# Editing a nanobody against a CHRD domain-containing protein

Target, a CHRD domain-containing protein from an Acidobacteriota bacterium (possibly a single domain of it): MKFPSTMLGFVAAIALSSAAAQAQEPLGPKNNYITVTASPGLVNFALKPSGISPGSAPVSITTTWQIENGAPQVTLYAYFSNPAAALSSVSGGQIPSSKVSGQVGAGPFSPFTGVGPFSAGSSLAIFKQKVKGDKKVTRTDTLDLQIDTAGLNLSPGTYTGVLRIQAQAL

Starting nanobody (VHH): QVQLVESGGGLVQPGGSLRLSCAASRSVSSMIVVGWYRQAPGKERESVASHILYSSPEYADSVKGRFTISRDNAKNTVYLQMNSLKPEDTAVYYCTTFDAEEERPSWGQGTQVTVSS

Folding the sequences together gives this model.
Amino acid sequence: MKFPSTMLGFVAAIALSSAAAQAQEPLGPKNNYITVTASPGLVNFALKPSGISPGSAPVSITTTWQIENGAPQVTLYAYFSNPAAALSSVSGGQIPSSKVSGQVGAGPFSPFTGVGPFSAGSSLAIFKQKVKGDKKVTRTDTLDLQIDTAGLNLSPGTYTGVLRIQAQAL
Amino acid sequence: QVQLVESGGGLVQPGGSLRLSCAASRSVSSMIVVGWYRQAPGKERESVASHILYSSPEYADSVKGRFTISRDNAKNTVYLQMNSLKPEDTAVYYCTTFDAEEERPSWGQGTQVTVSS
């Protein structure tokens, strides 16, 4: 299908949404807790009609916990709720999570196809860390995003999705 | 679910101006993306303007320099200011947003713009 002249370019936005879950009640006078925040709250993409397009900025994810004897580890995942439509447009185009990739720190870019924590096939593990002692721990991780539009035959327009950042102390 | 209601359409002479309004049921200051699409008779829907939060607005080439999208947080409304209107701008105009809670697009009912002598 031909479109009459360029109407809008191909653009995308991924909003970051973070949440944390605790598996166990605190023991003694201290509470178990885990928190996670991500910045920036939104990553933009100037999409190629076909090919790899990087996000506008890396995402900095700060995870803080204090866990007394209970949870063996803290895990951090990033995931899309629907692997078939990680991003979508008002005209009905969809970008599956397998076409979105993340780079954790200096690691490789890996597609969002992981099964944890929710067995959806739309996640990327950021870290797993054993809980040692009962002290407050803070760590910061960097996630770079890219979208590969090759083979999708997308219409021009704006594609929007939510990447959920899930921290768990289970 | 976000509800969007367009208004401000009508008949205007070539070279005239109109401002379309889109009243939203949720705060426009927190909408990740807002946009305007149009559909002329016998044609497919086309994107006219979009605004991703914290970015510059984007426009179709056919309307650049003539149309301006904006948000008015106090009135909870998205606007499309249309200047120097041409007969080829005649269409039904639809307000759009991405509903982050439903994780899907939302549309208004549309408002008719007719540019004719």
């Amino acid at each position: 299908m031909k479109f009459p002249s360029t109407m809008l370019g191909f653009v995308a936005a991924i909003a970051l949404s973070s949440a944390a879950a605790q598996a166990q009640e605190p023991l003694g006078p201290k509470n178990n807790y885990i928190t996670v925040t991500a910045s920036p709250g939104l990553v933009n993409f100037a999409l190629k009609p076909s090919g790899i397009s990087p996000g506008s900025a890396p995402v900095s994810i700060t995870t803080t916990w204090q866990i007394e004897n209970g949870a063996p580890q803290v895990t951090l995942y990033a995931y899309f709720s629907n692997p078939a439509a990680a991003l979508s447009s008002v005209s009905g185009g969809q970008i599956p999570s397998s076409k979105v990739s993340g780079q954790v720190g200096a690691g490789p870019f890996s597609p969002f196809t992981g099964v944890g924590p929710f067995s959806a096939g739309s996640s990327l593990a950021i870290f797993k860390q054993k809980v040692k002692g009962d002290k407050k721990v803070t760590r910061t991780d960097t996630l770079d995003l890219q979208i590969d539009t090759a083979g999708l035959n997308l219409s021009p327009g704006t594609y929007t999705g939510v990447l959920r950042i899930q921290a768990q102390a289970l | 679910q976000v509800q969007l209601v367009e208004s401000g359409g009508g008949l205007v002479q070539p070279g005239g101006s109109l401002r379309l309004s889109c009243a939203a049921s949720r705060s426009v200051s927190s909408m990740i993306v807002v946009g305007w699409y149009r559909q002329a008779p016998g044609k497919e829907r086309e994107s006219v303007a979009s605004h991703i939060l914290y970015s510059s607005p984007e426009y179709a080439d056919s309307v650049k320099g003539r149309f301006t999208i904006s948000r008015d947080n106090a009135k909870n409304t998205v606007y499309l200011q249309m200047n120097s209107l041409k007969p080829e701008d005649t269409a039904v105009y639809y307000c759009t947003t991405f509903d982050a809670e439903e994780e899907r697009p939302s549309w208004g009912q549309g408002t008719q713009v007719t540019v004719s002598s």

The site on the target combined strand and loop residues. The strands offered a largely nonpolar surface, including V11, A13, A15, L42, T158, T160, G161 and V162, along with the polar N44 and the charged R164. The loops contributed T6, L8, S81 and V90.

In the starting nanobody, I32 and V33 of CDR1, I52 of CDR2 and F98 of CDR3 lay against the target's strands. Binder residues Y37, T96, P105 and W107 gathered around target V90, and binder E103 formed a salt bridge with target R164. Residues are numbered sequentially along each chain, without an antibody numbering scheme.

All structures and binding effects described here were computed, and none was measured. Each design was compared with the reference, meaning the best design up to that point.

## L53M

Introduced into CDR2 of the starting nanobody, L53M improved the predicted affinity. The original leucine had only grazed target L42, whereas the methionine settled against it. Methionine is longer and unbranched, which may have let it reach a nonpolar partner that leucine approached poorly. A hydrogen bond between binder S55 and target N44 disappeared, but the design came out ahead despite that loss and became the reference.

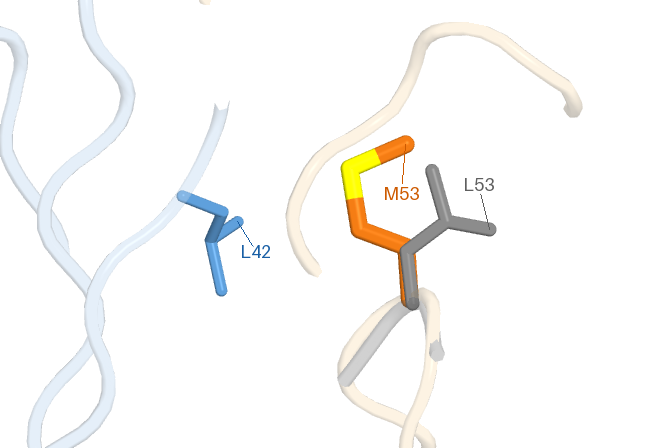
L53M beside target L42, with the old side chain in gray, the new one in orange and the target in blue. Each close-up shows one of several predicted models, with close polar atoms joined by dashes; some don't hold up in repeat predictions, and the text doesn't count them.

## A100M

The computed verdict on A100M, in CDR3, was a gain in binding. Alanine had made only marginal contact with target V162 and R164, while methionine extended far enough to rest on V162. The likely benefit was that a larger nonpolar side chain covered surface that a methyl group had left open. The edit was carried forward together with L53M.

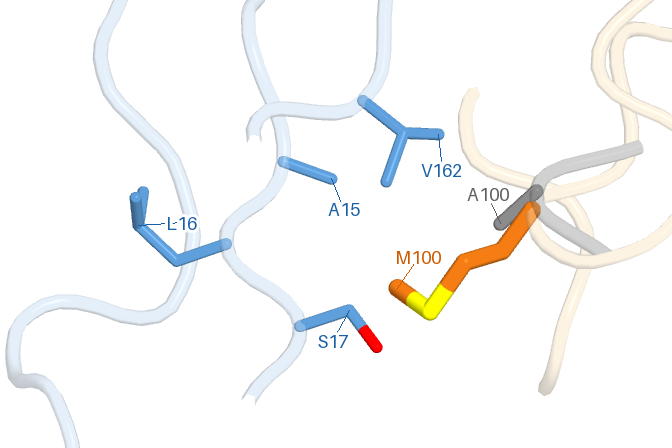
A100M with target residues A15, L16, S17 and V162.

## T97R

The binder carrying T97R fell far short of the reference in predicted binding. T97, at the start of CDR3, had only brushed target V90, yet with arginine there the nanobody could not be placed reliably on the target. So small a contact did not explain so large a loss. A long, charged side chain may have disturbed the base of the loop, between the binder's contact residues T96 and F98. Threonine was kept.

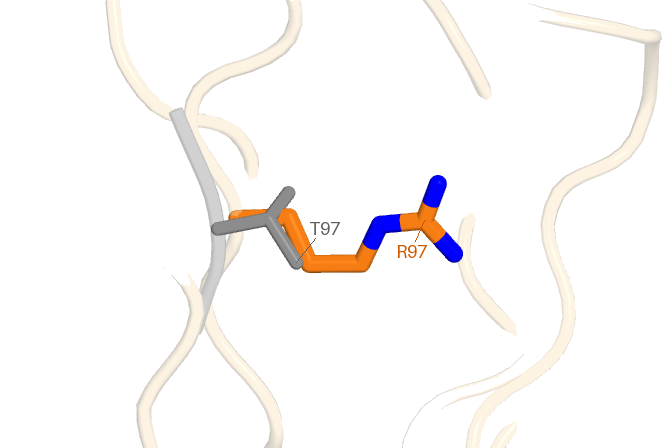
T97R in close-up, with no target residue near enough to be drawn.

## I32N

Benchmarked against the reference, the I32N design ranked far lower for predicted binding. In CDR1, I32 had sat against target A15 and T160. The asparagine design yielded no dependable complex, so its contacts could not be read. A polar amide is costly to bury without hydrogen-bond partners, and it was probably a poor substitute for isoleucine against the methyl groups of these target residues. The edit was dropped.

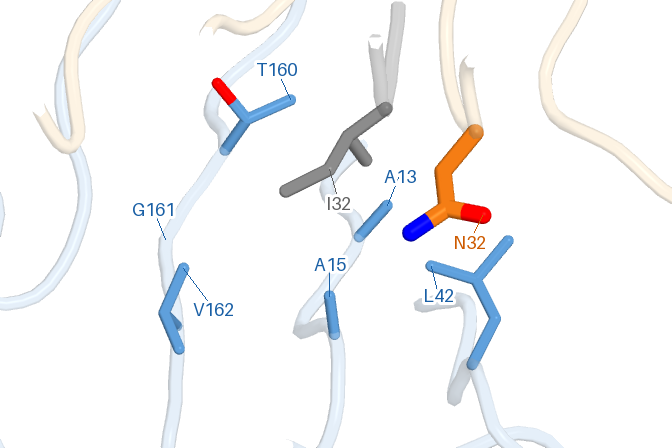
I32N with target residues A13, A15, L42, T160, G161 and V162.

## E58T

E58T, in CDR2, left modelled binding about where it had been. Neither the glutamate nor the threonine kept up a consistent contact with the target. Shortening the side chain and removing its charge therefore seemed to give the interface little and take little from it. The reference retained E58.

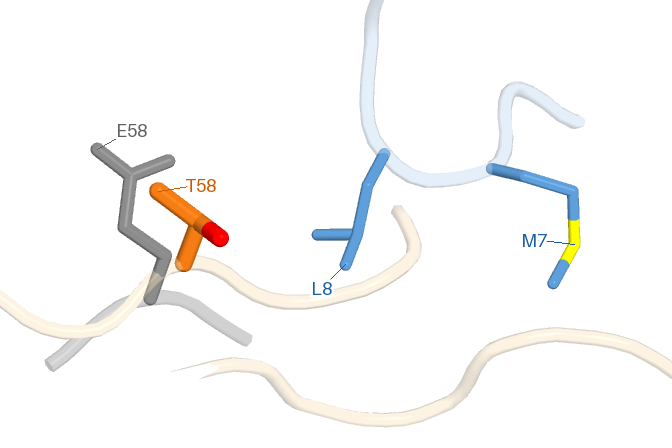
E58T with target residues M7 and L8.

## F98Q

Judged against the reference, the F98Q design's predicted hold on the target was far looser. The CDR3 phenylalanine had lain over target T160 and G161, and with glutamine no trustworthy binding arrangement emerged. Because glycine has no side chain, it can leave a shallow opening on a strand where a flat ring fits close to the backbone. A flexible, polar glutamine presumably could not cover that spot in the same way. F98 stayed.

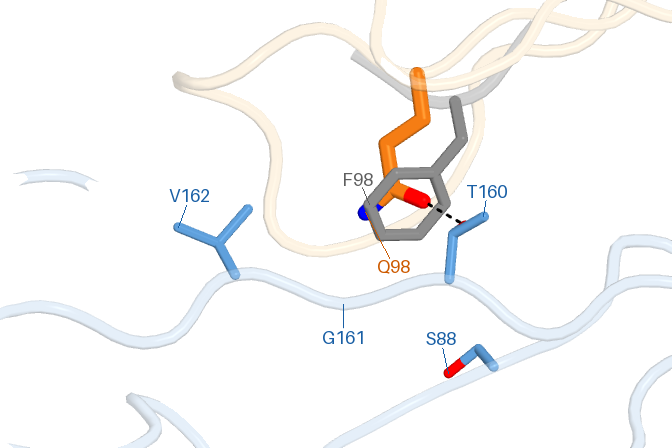
F98Q with target residues S88, T160, G161 and V162.

## M100I

When M100I was introduced into CDR3, predicted affinity was roughly conserved. Isoleucine kept the contact with target V162 and added one with A15. Elsewhere, binder P105 came against target S88, while binder I52 lost touch with target A13. These changes may have offset each other, and either sizeable nonpolar residue appeared able to cover V162. With no clear advantage to the edit, M100 remained.

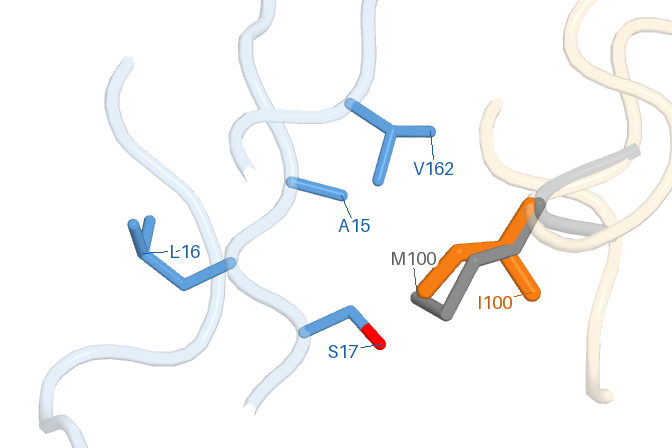
M100I with target residues A15, L16, S17 and V162.

## S50V

For S50V, in CDR2, the verdict was a large predicted gain. Serine had lightly touched target L8 and T158, and valine likewise only skimmed T158, while binder I52 lost its contact with target A13. The contacts did not account for the improvement. One possibility is that valine, which is nonpolar and favors strand conformations, steadied the binder strand leading into the CDR2 loop. This design became the reference, now carrying S50V, L53M and A100M.

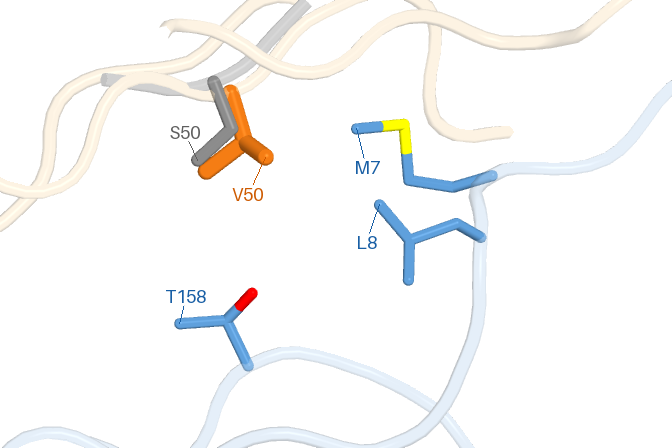
S50V with target residues M7, L8 and T158.

## I52L

With I52L in CDR2, the binder was predicted to underperform the reference by a wide margin. Isoleucine had rested on target L42 and T158, whereas leucine met V11 and N44 instead. Binder V33 also lost target T158, and binder W107 lost a hydrogen bond to the backbone of target V90.

New contacts formed from binder I32 to target L42 and from binder M100 to target A15, and the hydrogen bond from binder S55 to target N44 returned, but these did not compensate. Leucine and isoleucine have the same size and differ in branching, so shape appeared to matter here beyond nonpolar character. I52 was retained.

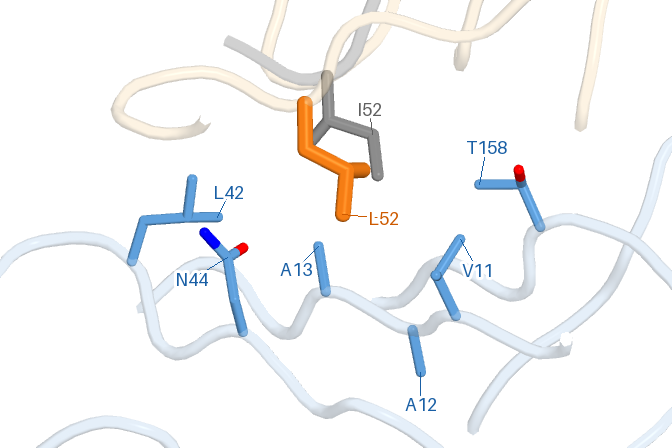
I52L with target residues V11, A12, A13, L42, N44 and T158.

## F98H

Set against the reference, the F98H design ranked about equally for computed binding. Histidine stayed against target T160 and formed a hydrogen bond with it, but gave up phenylalanine's contact with G161. Binder M100 gained target A15, binder V33 lost target T158, and binder E103 lost both its contact with target V162 and its salt bridge with R164.

Since glutamine had fared much worse, a flat ring seemed to be the useful feature, with some polarity tolerated. The edit was not carried forward.

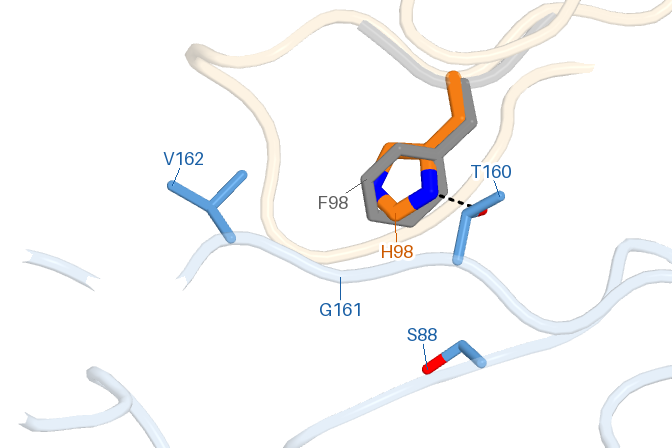
F98H with target residues S88, T160, G161 and V162.

## I52R

I52R greatly worsened modelled binding. Like leucine, arginine left target L42 and T158 for V11 and N44, and it also formed hydrogen bonds to the backbone of target A12 and F45. Binder M53 exchanged its contact with target L42 for a backbone hydrogen bond to N44, while binder I32 and M100 picked up target L42 and A15, respectively.

Once again, binder V33 parted from target T158 and binder W107 lost its hydrogen bond to target V90. The shared losses suggested that both replacements shifted how the nanobody sat, at a cost that extra hydrogen bonds did not repay. The reference was unchanged.

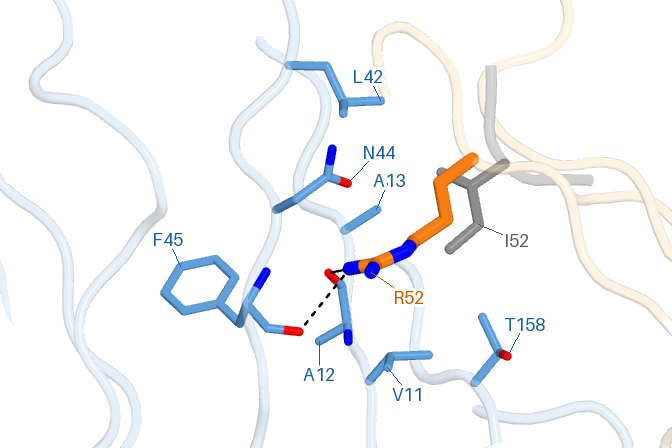
I52R with target residues V11, A12, A13, L42, N44, F45 and T158.

## V50P

Placing V50P in the binder severely compromised its predicted affinity. Valine had made only a glancing contact with target T158, but the proline design had no reliably modelled position on the target. Proline lacks a backbone amide hydrogen and restricts backbone angles, so it may have distorted the strand supporting CDR2. A structural role would fit serine, valine and proline alike, although the contacts alone could not establish it. V50 was kept.

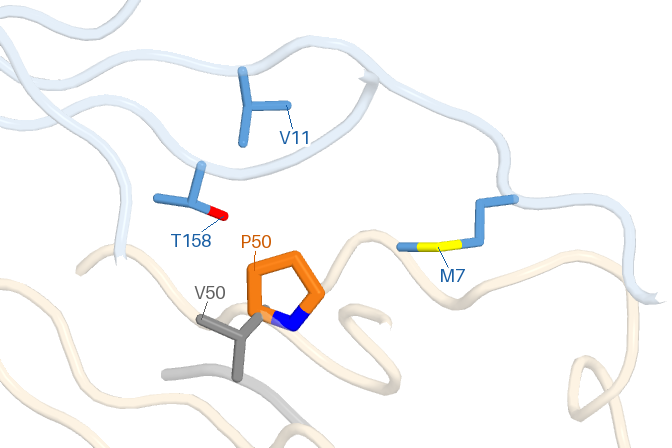
V50P with target residues M7, V11 and T158.

## F98T

The verdict on F98T was a large loss in predicted binding. Where phenylalanine had covered target T160 and G161, threonine scarcely reached T160. Binder V33 also lost target T158. A new contact between binder Y54 and target G41, and a hydrogen bond from the backbone of binder M100 to target R164, did not make up the difference. The short side chain probably left the ring's space unfilled, and the edit was discarded.

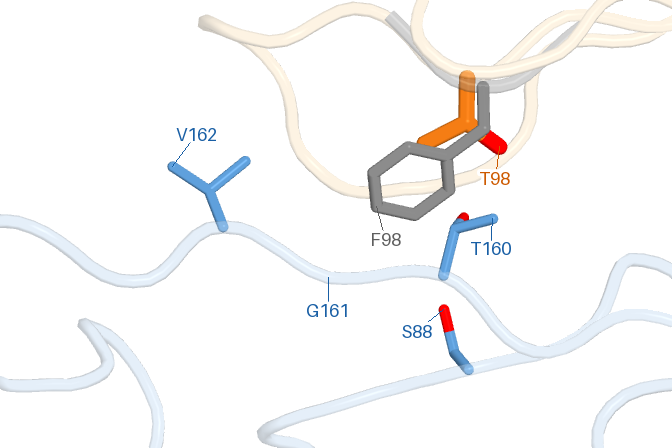
F98T with target residues S88, T160, G161 and V162.

## V33T

The binder carrying V33T, in CDR1, outperformed the reference in modelled binding. Valine had leaned on target T158 and T160, and threonine replaced those contacts with a hydrogen bond to T160. Binder I52, Y54 and A60 also gained contacts with target A13, G41 and T6, respectively. Threonine has nearly the shape of valine, with a hydroxyl in place of one methyl, so it plausibly supplied a polar partner for T160 without crowding its neighbors. This design became the reference.

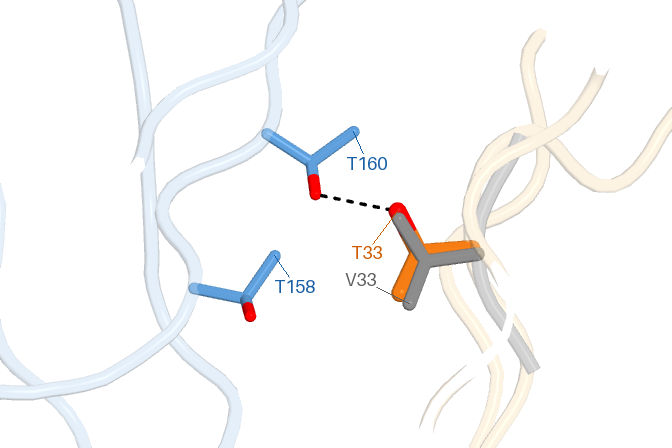
V33T with target residues T158 and T160.

## F98Y

Compared with the reference, the F98Y design's expected hold on the target was neither clearly firmer nor looser. Tyrosine lay over target T160 and G161 just as phenylalanine had, and its hydroxyl found no new partner on the target. This agreed with the idea that the ring did the work at this position. F98 remained in place.

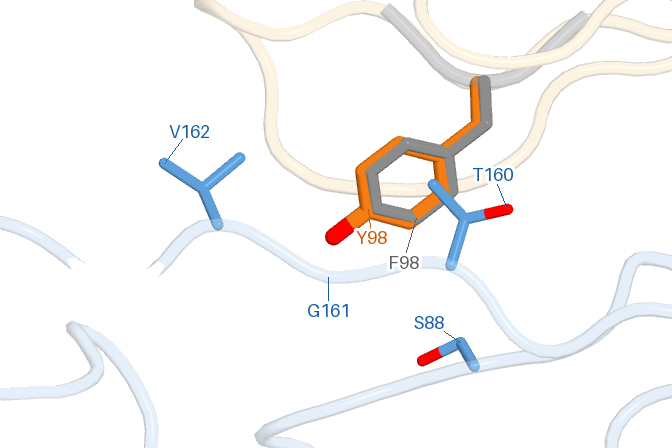
F98Y with target residues S88, T160, G161 and V162.

## The final design: V33T, S50V, L53M and A100M

Best design overall: QVQLVESGGGLVQPGGSLRLSCAASRSVSSMITVGWYRQAPGKERESVAVHIMYSSPEYADSVKGRFTISRDNAKNTVYLQMNSLKPEDTAVYYCTTFDMEEERPSWGQGTQVTVSS

This design was predicted to bind far better than the starting nanobody, and its interface was modelled with confidence. In that complex, binder V50 lay against target L8, a nonpolar contact that may also have contributed to the value of valine there.

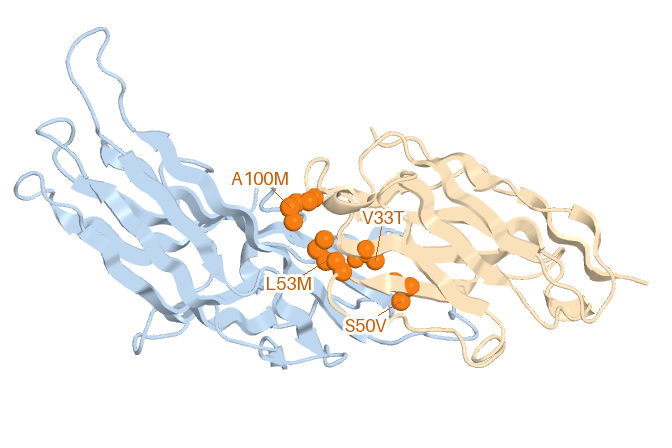
The whole final complex, with the target in pale blue, the binder in pale orange and the side chains changed by V33T, S50V, L53M and A100M as orange spheres.

## What the target wanted from a binder

The predictions favored close-fitting, mostly nonpolar coverage of the target's strands. Binder position 98 needed an aromatic ring by target T160, with phenylalanine, tyrosine and histidine about equivalent. Isoleucine was preferred at 32 and 52, methionine at 53 against target L42, and methionine or isoleucine at 100 against target V162. Valine was the best residue tried at 50, and threonine at 33 offered a well-placed hydroxyl to target T160.

Binder Y37, T96, P105 and W107 around target V90, and binder E103 beside target S81 and R164, also formed part of the final interface, although no edit tested them directly.

The predictions argued against removing the ring at 98, putting asparagine at 32, replacing isoleucine at 52 even with leucine, and introducing proline at 50 or arginine at 97. The last two positions hardly touched the target when edited, so light contact was no assurance that a residue could be changed freely.